# Side-chain replacements in a minibinder against a fungal ketoreductase domain protein

The target was a ketoreductase (KR) domain-containing protein from Agaricomycetes: MPPAASGFTISFSKKCIVVTGGNRGIGYAFTRAAASAGANVAVIYRSSKDAEEVTEKVGKEFGVKTKAYRCDVSNTVLVNETFKKINNEMGPISGLIANAGISVVKPAMDLTADDFHTVYDVNVFGVFNTARAAAKYVPPHVFAHSPSWLLL

The starting binder had 69 residues: MRILETATAFLRASNGSDRYARLDAVEYVDDDGNIVDRAVVIYRDGDRIRTVDLPLMEAFRFAADYLNQ

Predicted starting complex, target first:
């Protein structure tokens, strides 16, 4: 039974949720959802020029701390460094939304092997890299050794 | 309906319990052309695994309520 009328508390208050691609698309929706539940939100983005502005506006709207971190999640060293920085600046990491998906938009006959490698590197290796980096801050049974991010 | 993106959230309790929740989310364009975000929350209720399908904002708050129990 949901106790929404009384005894309700938001379990993410003063905790940090990391959202890859949190400045656009479904990642942005997650950024807003986490902020509305009282969480501080660290948005990881690759290249968007307005990610910092978009992220800051969410923080102001919901009265929580937000910050955008530029990080190509296919780069393992950078991901680990970024998570360490987030944990130091934003508070203890207690959640991860892993979707930094990209696509290459061009006619099919213009697609190259490099285009496929770039999409694969971000969409597959990036998810593994961020989940592995998050495991240091979240109990291992949540993320450890799960290639599909499924725990049930 | 046209699916635009999917994402997975892994959330844990921060109150000392061993509760966790997973959200499997989808963003799509509905028949009216509106962008819609929904998620299925997957969580443990006793010895059963349960799911609930909600708009994303409500799904996240459902998960927060569950984790705070």

The site combined a target strand, around Leu96 to Ala98, with a largely hydrophobic helix face bearing Ile26, Phe30 and Ala33. The binder's first strand paired with the target strand, while its helix lay against the helix face. All structures and binding effects described here were computed, and none was tested by experiment. Each step altered the incumbent, the best design up to that point.

## 1. Glutamate 5 to tyrosine, valine 26 to isoleucine

On the binder's first strand, Glu5 formed a salt bridge with target Arg24 and a hydrogen bond to the backbone of target Ile26, which second-strand Val26 only grazed. With both replaced, predicted binding weakened greatly relative to the incumbent. No reliable complex emerged. The lost charge pairing was a plausible cause, though it was not isolated.

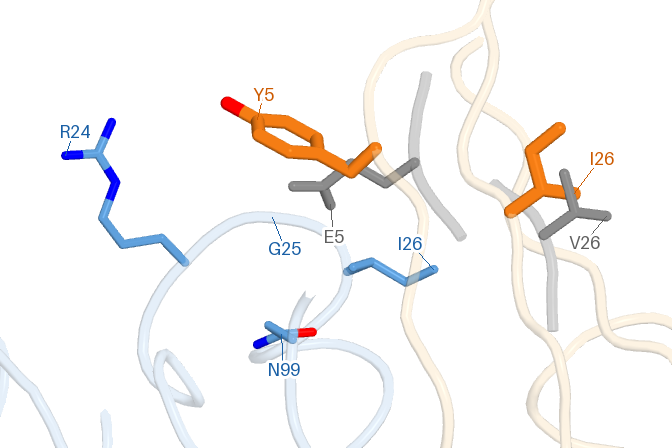
Glutamate 5 to tyrosine and valine 26 to isoleucine, with old side chains gray, new ones orange, and target Arg24, Gly25, Ile26 and Asn99 blue. Throughout, dashed lines are the polar contacts of just the one model drawn; only those that persist from model to model count as bonds in the text.

## 2. Leucine 11 to tyrosine

The binder's first-strand Leu11 rested against target Phe12. The model suggested that tyrosine left affinity far lower. The binder could not be placed with confidence, perhaps because a larger ring with a polar tip did not fit there.

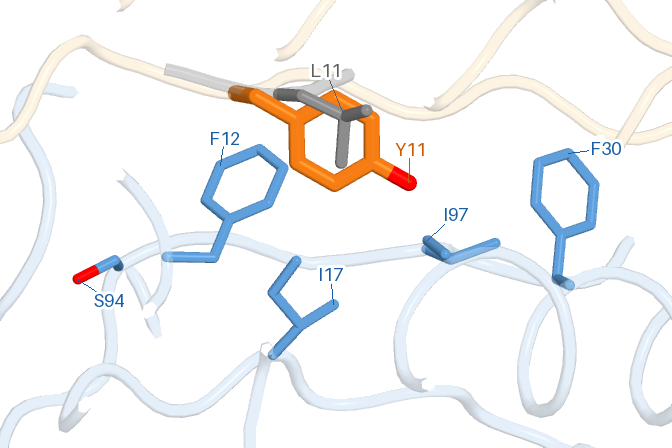
Leucine 11 to tyrosine, with target Phe12, Ile17, Phe30 and Ile97.

## 3. Threonine 8 to valine

The binder's Thr8 paired backbone to backbone with target Ala98. Valine tightened the predicted hold and was carried forward. The pairing persisted, although binder Ala7 lost contact with target Asn99. No new contact explained the gain; trading a hydroxyl for a methyl may have suited the strand and its nonpolar surroundings.

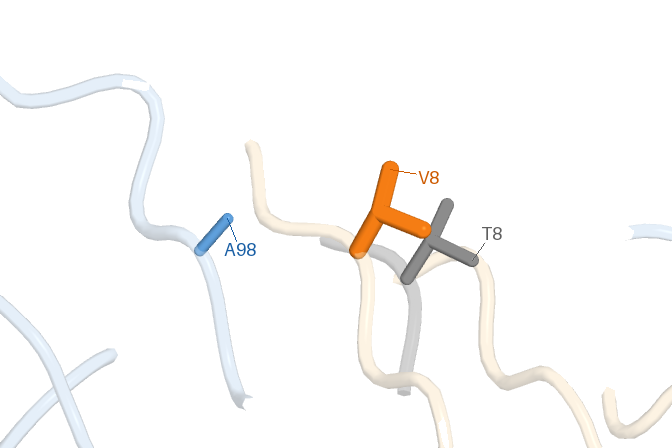
Threonine 8 to valine, with target Ala98.

## 4. Phenylalanine 10 to tryptophan, alanine 25 to glycine, valine 40 to threonine, isoleucine 49 to glutamate

The binder's Phe10 paired with the backbone of target Leu96, and Ala25 touched target Phe30. Val40 and Ile49, on its third and fourth strands, made no lasting contact. According to the structural model, the replacements increased binding, and all four entered the incumbent.

Trp10 kept the pairing and spread against target Leu96, Val142, Phe143, Ser146 and Leu150. Glu49 hydrogen-bonded to target His145, Gly25 only brushed the target, and Thr40 stayed clear. Binder Thr6 also gained a backbone bond to target Gly101. The broader indole plausibly buried more nonpolar surface, but the credit belonged to the set.

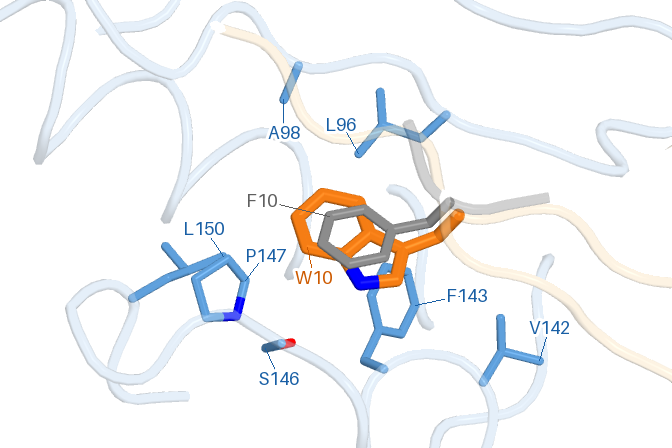
Phenylalanine 10 to tryptophan, with target Leu96, Val142, Phe143, Ser146 and Leu150.

## 5. Arginine 12 to proline, serine 14 to threonine

Late in the binder's first strand, Arg12 paired with the backbone of target Ser94 and touched target Val138 and Pro139. Ser14, in the following loop, met target Lys15. Computed binding improved, and this variant became the incumbent.

Pro12, lacking an amide hydrogen, gave up the backbone bond but nestled against target Ser94, Val138 and Val142. Thr14 stayed on Lys15. A compact ring may have suited the target's valines, although the two replacements were not separated.

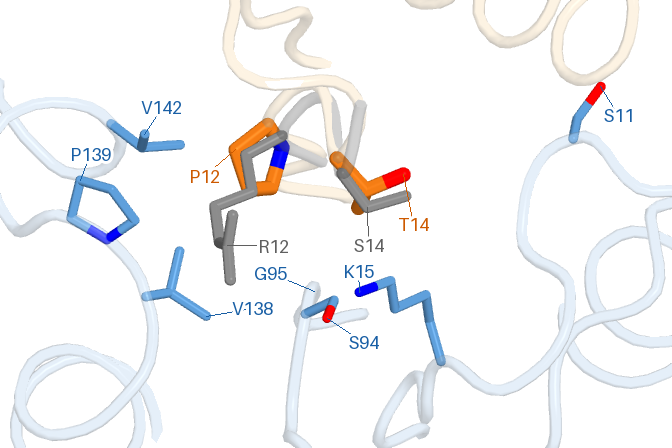
Arginine 12 to proline and serine 14 to threonine, with target Lys15, Ser94, Val138 and Val142.

## 6. Glutamate 5 to arginine, alanine 9 to glutamate, glutamate 27 to isoleucine, arginine 61 to phenylalanine

In the binder, Glu5 bridged to target Arg24, Ala9 faced target Phe30 and Ile97, Glu27 lay on target Gly25 and Ile26, and helical Arg61 met target Phe8. Modeled affinity ended far lower than before, with no dependable pose. Like charges at Arg24 and a carboxylate among hydrophobic side chains were both likely liabilities.

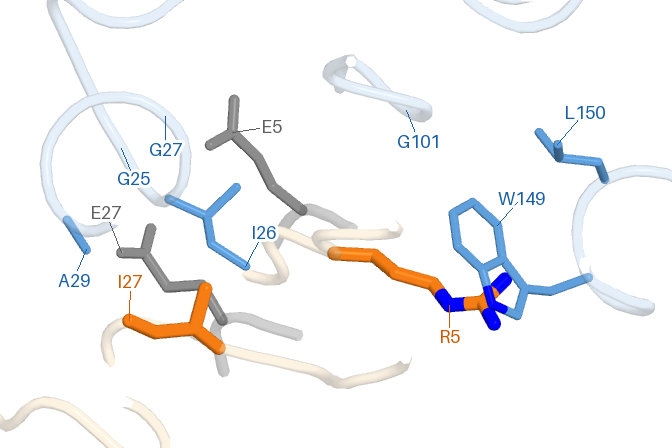
Glutamate 5 to arginine and glutamate 27 to isoleucine, laid onto the earlier design's pose, with target Gly25, Ile26 and Gly101.

## 7. Arginine 22 to tyrosine, glutamate 27 to methionine

On the binder's second strand, Arg22 touched target His145 and Pro147, and Glu27 touched target Gly25 and Ile26. The replacements left the predicted hold about as it was and were not kept. Both new residues retained those partners, and Tyr22 added target Ser146, suggesting that these contacts depended little on charge.

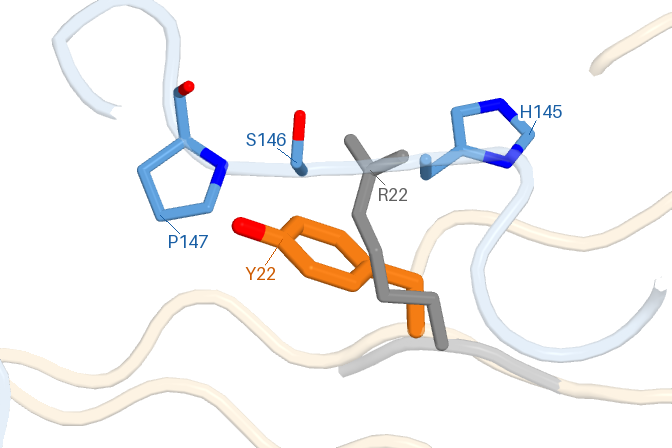
Arginine 22 to tyrosine, with target His145, Ser146 and Pro147.

## 8. Leucine 67 to tyrosine

Near the end of the binder's helix, Leu67 skimmed target Phe12. In the structural model, tyrosine decreased binding. It found no steady partner, and contacts shifted elsewhere, with binder Thr6 losing its bond to target Gly101. The cost may therefore have been indirect.

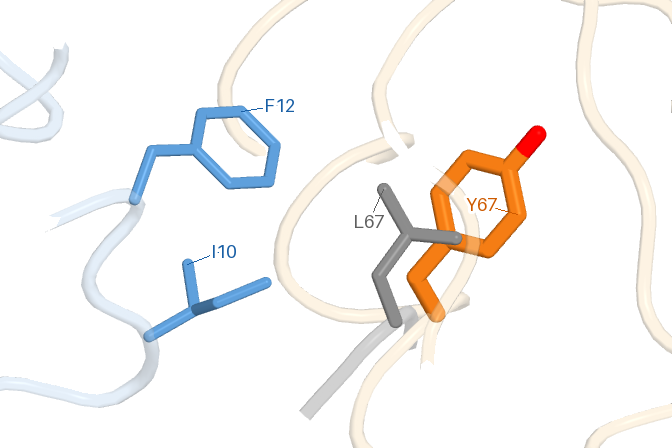
Leucine 67 to tyrosine, with target Ile10 and Phe12.

## 9. Proline 12 to threonine

The binder's Pro12 sat against target Ser94, Val138 and Val142. Predicted binding was essentially unchanged, so proline stayed. Thr12 restored the backbone bond to Ser94 but packed only against Val142, so hydrogen bonding may have offset lost packing.

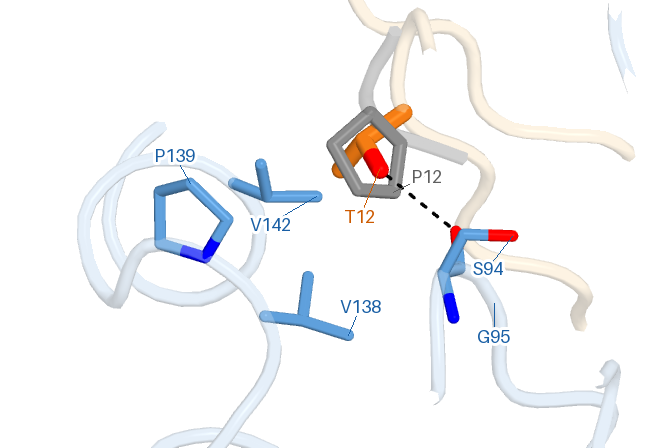
Proline 12 to threonine, with target Ser94, Val138 and Val142.

## 10. Tryptophan 10 to tyrosine, tyrosine 20 to valine, glutamate 27 to threonine, arginine 61 to glutamine

In the incumbent, Trp10 contacted target Leu96, Val127, Val142 and Phe143, and second-strand Tyr20 covered target His141 and Val142. Glu27 met target Gly25 and Ile26, and Arg61 met target Phe8. The model put the variant's affinity much lower.

Tyr10 kept the backbone pairing but now lay against target Phe143, Ser146 and Pro147. Val20 retained only Val142, while Thr27 and Gln61 largely disengaged. Smaller side chains probably thinned the packing in several places at once.

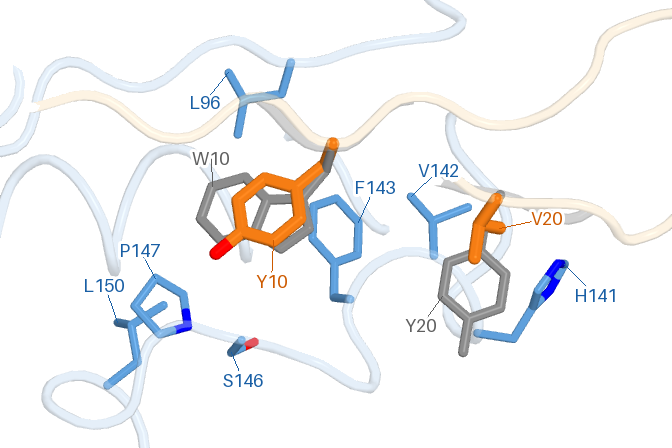
Tryptophan 10 to tyrosine and tyrosine 20 to valine, with target Leu96, His141, Val142 and Phe143.

## 11. Glutamate 5 to tryptophan, leucine 11 to tyrosine, glycine 25 to leucine, glutamate 27 to leucine

The binder's Glu5 and Glu27 engaged the target between Arg24 and Ile26. Leu11 lightly touched target Ile17, Gly95 and Val142, and Gly25 grazed target Ile26 and Phe30. The predicted hold became far looser, and no credible arrangement was found. Tyr11 had been damaging alone in step 2, and losing the salt bridge may have added to the harm.

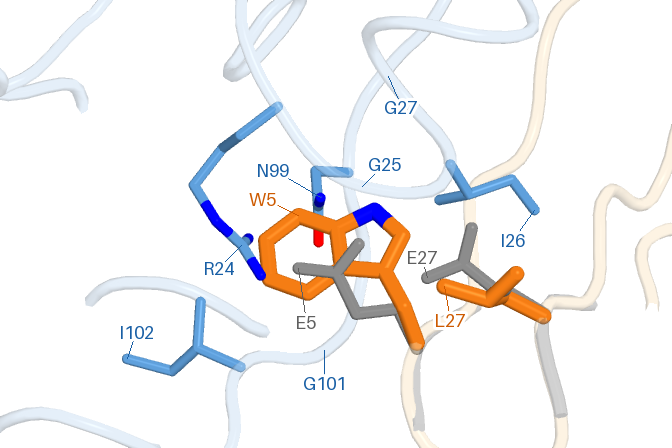
Glutamate 5 to tryptophan and glutamate 27 to leucine, laid onto the earlier design's pose, with target Arg24, Gly25 and Ile26.

## 12. Alanine 7 to phenylalanine

The binder's first-strand Ala7 was tucked against target Ile26 and Phe30. According to the model, phenylalanine sharply decreased binding. The ring also reached target Gly27 and Ile97 to Asn99, but binder Ala9 and Leu23 both lost Phe30. Its bulk probably wedged the neighboring surfaces apart.

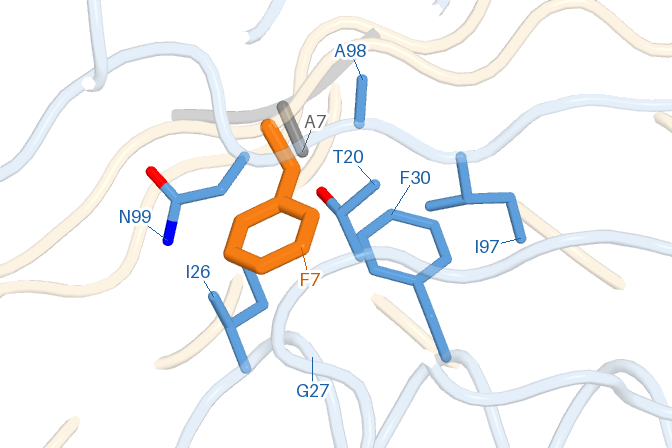
Alanine 7 to phenylalanine, with target Ile26, Phe30, Ile97 and Asn99.

## 13. Alanine 9 to phenylalanine

On the same face of that strand, Ala9 met target Phe30 and Ile97. Computed binding weakened greatly relative to the incumbent. Phe9 kept the same partners, while binder Val8 lost target Pro147 and Trp149, and binder Trp10 stopped packing against target Leu96. The ring seemingly unseated the strand.

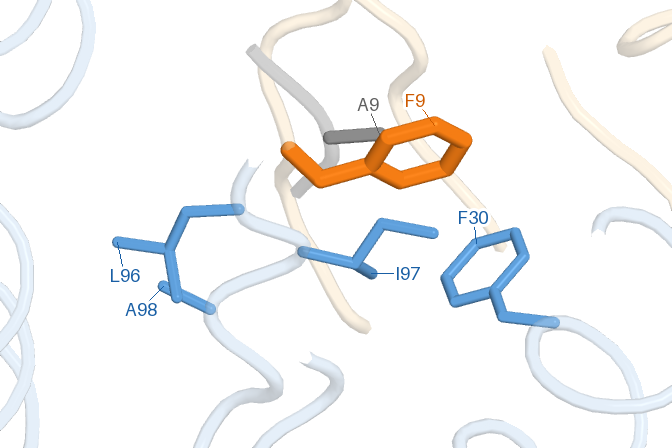
Alanine 9 to phenylalanine, with the old binder laid onto the new pose, beside target Phe30, Leu96 and Ile97.

## 14. Tryptophan 10 to methionine, leucine 56 to tryptophan

The binder's Trp10 lay among target Leu96, Val127, Val142 and Phe143, and its helical Leu56 rested on target Ile26, Ala29 and Phe30. The model suggested far lower affinity and gave no trustworthy pose. Lost aromatic surface, crowding between the helices, or both could have been responsible.

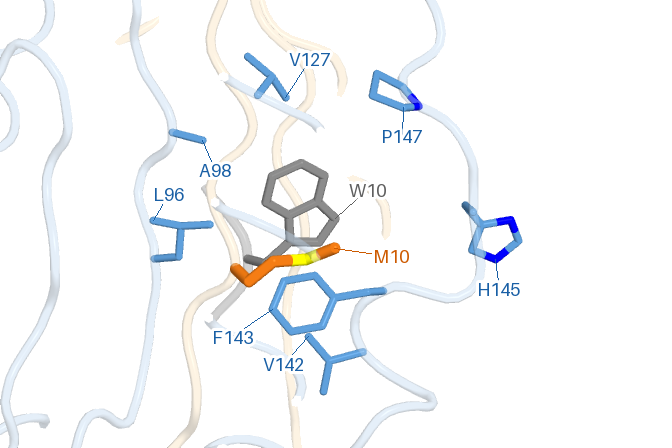
Tryptophan 10 to methionine, with target Leu96, Val127, Val142 and Phe143.

## 15. Glutamate 5 to leucine, phenylalanine 60 to tyrosine

The binder's Glu5 paired with target Arg24, while its helical Phe60 lay among target Phe12, Phe30, Ala33, Ala34 and Ala37. The replacements left the expected hold much looser. Leu5 touched target Gly25, Ile26 and Gly101 but lost the salt bridge and hydrogen bond, and Tyr60 lost Phe12. Either removing a polar anchor or bringing a hydroxyl into a nonpolar patch could have been costly.

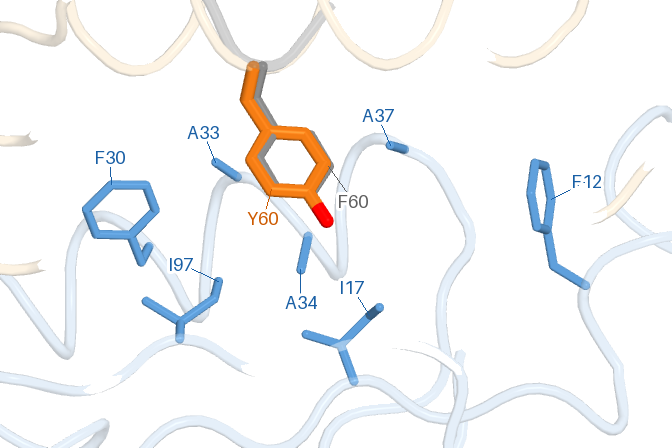
Phenylalanine 60 to tyrosine, with target Phe12, Phe30, Ala33, Ala34 and Ala37.

## 16. Tyrosine 20 to glutamine, aspartate 37 to isoleucine, alanine 64 to leucine, asparagine 68 to threonine

The binder's Tyr20 covered target His141 and Val142, and third-strand Asp37 met target Ala29. On its helix, Ala64 brushed target Phe8, Ser11 and Phe12, and Asn68 touched Ser11. In the structural model, the replacements decreased binding steeply.

Gln20 traded packing for a hydrogen bond to His141, Ile37 moved to target Ile26, and Thr68 kept Ser11. Leu64 pressed on target Phe8, Phe12 and Ala37, while binder Phe60 lost Phe12 and binder Leu56 lost Ile26. The new contacts may have displaced more useful ones.

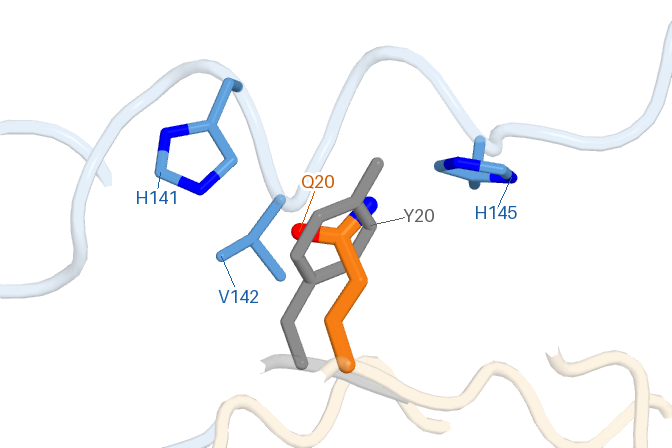
Tyrosine 20 to glutamine, with target His141, Val142 and His145.

## The resulting design and the target's preferences

The best design carried the replacements of steps 3, 4 and 5 and was predicted to bind far better than the start, with a confidently modeled interface.

Its sequence was: MRILETAVAWLPATNGSDRYARLDGVEYVDDDGNIVDRATVIYRDGDRERTVDLPLMEAFRFAADYLNQ

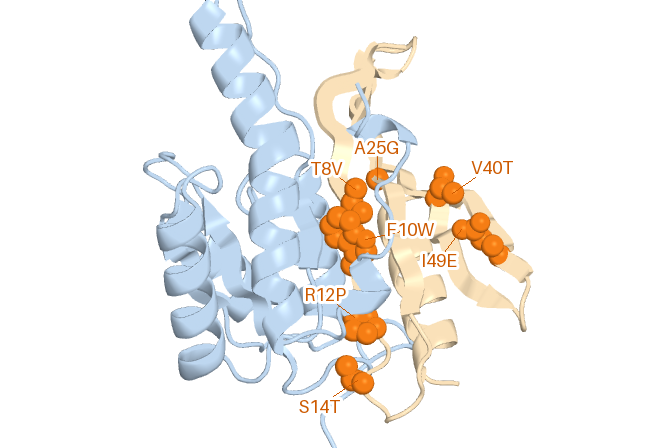
The final complex, with the target pale blue, the binder pale orange, and side chains that differ from the start as orange spheres.

The predictions favored a binder strand paired with the target backbone through positions 6, 8 and 10. Valine was preferred to threonine at 8, and small alanines at 7 and 9 fitted against target Phe30. Position 12 accepted proline or threonine, and positions 22 and 27 tolerated a joint exchange for large uncharged residues.

The models also favored glutamate at 5 opposite target Arg24, tryptophan at 10 and tyrosine at 20 around target Val142, and hydrophobic Leu56 and Phe60 against the target helix, although these preferences rested on combined replacements. They argued most directly against phenylalanine at 7 or 9 and tyrosine at 11, and less strongly against tyrosine at 67. Added bulk was best avoided where a small side chain already fitted closely.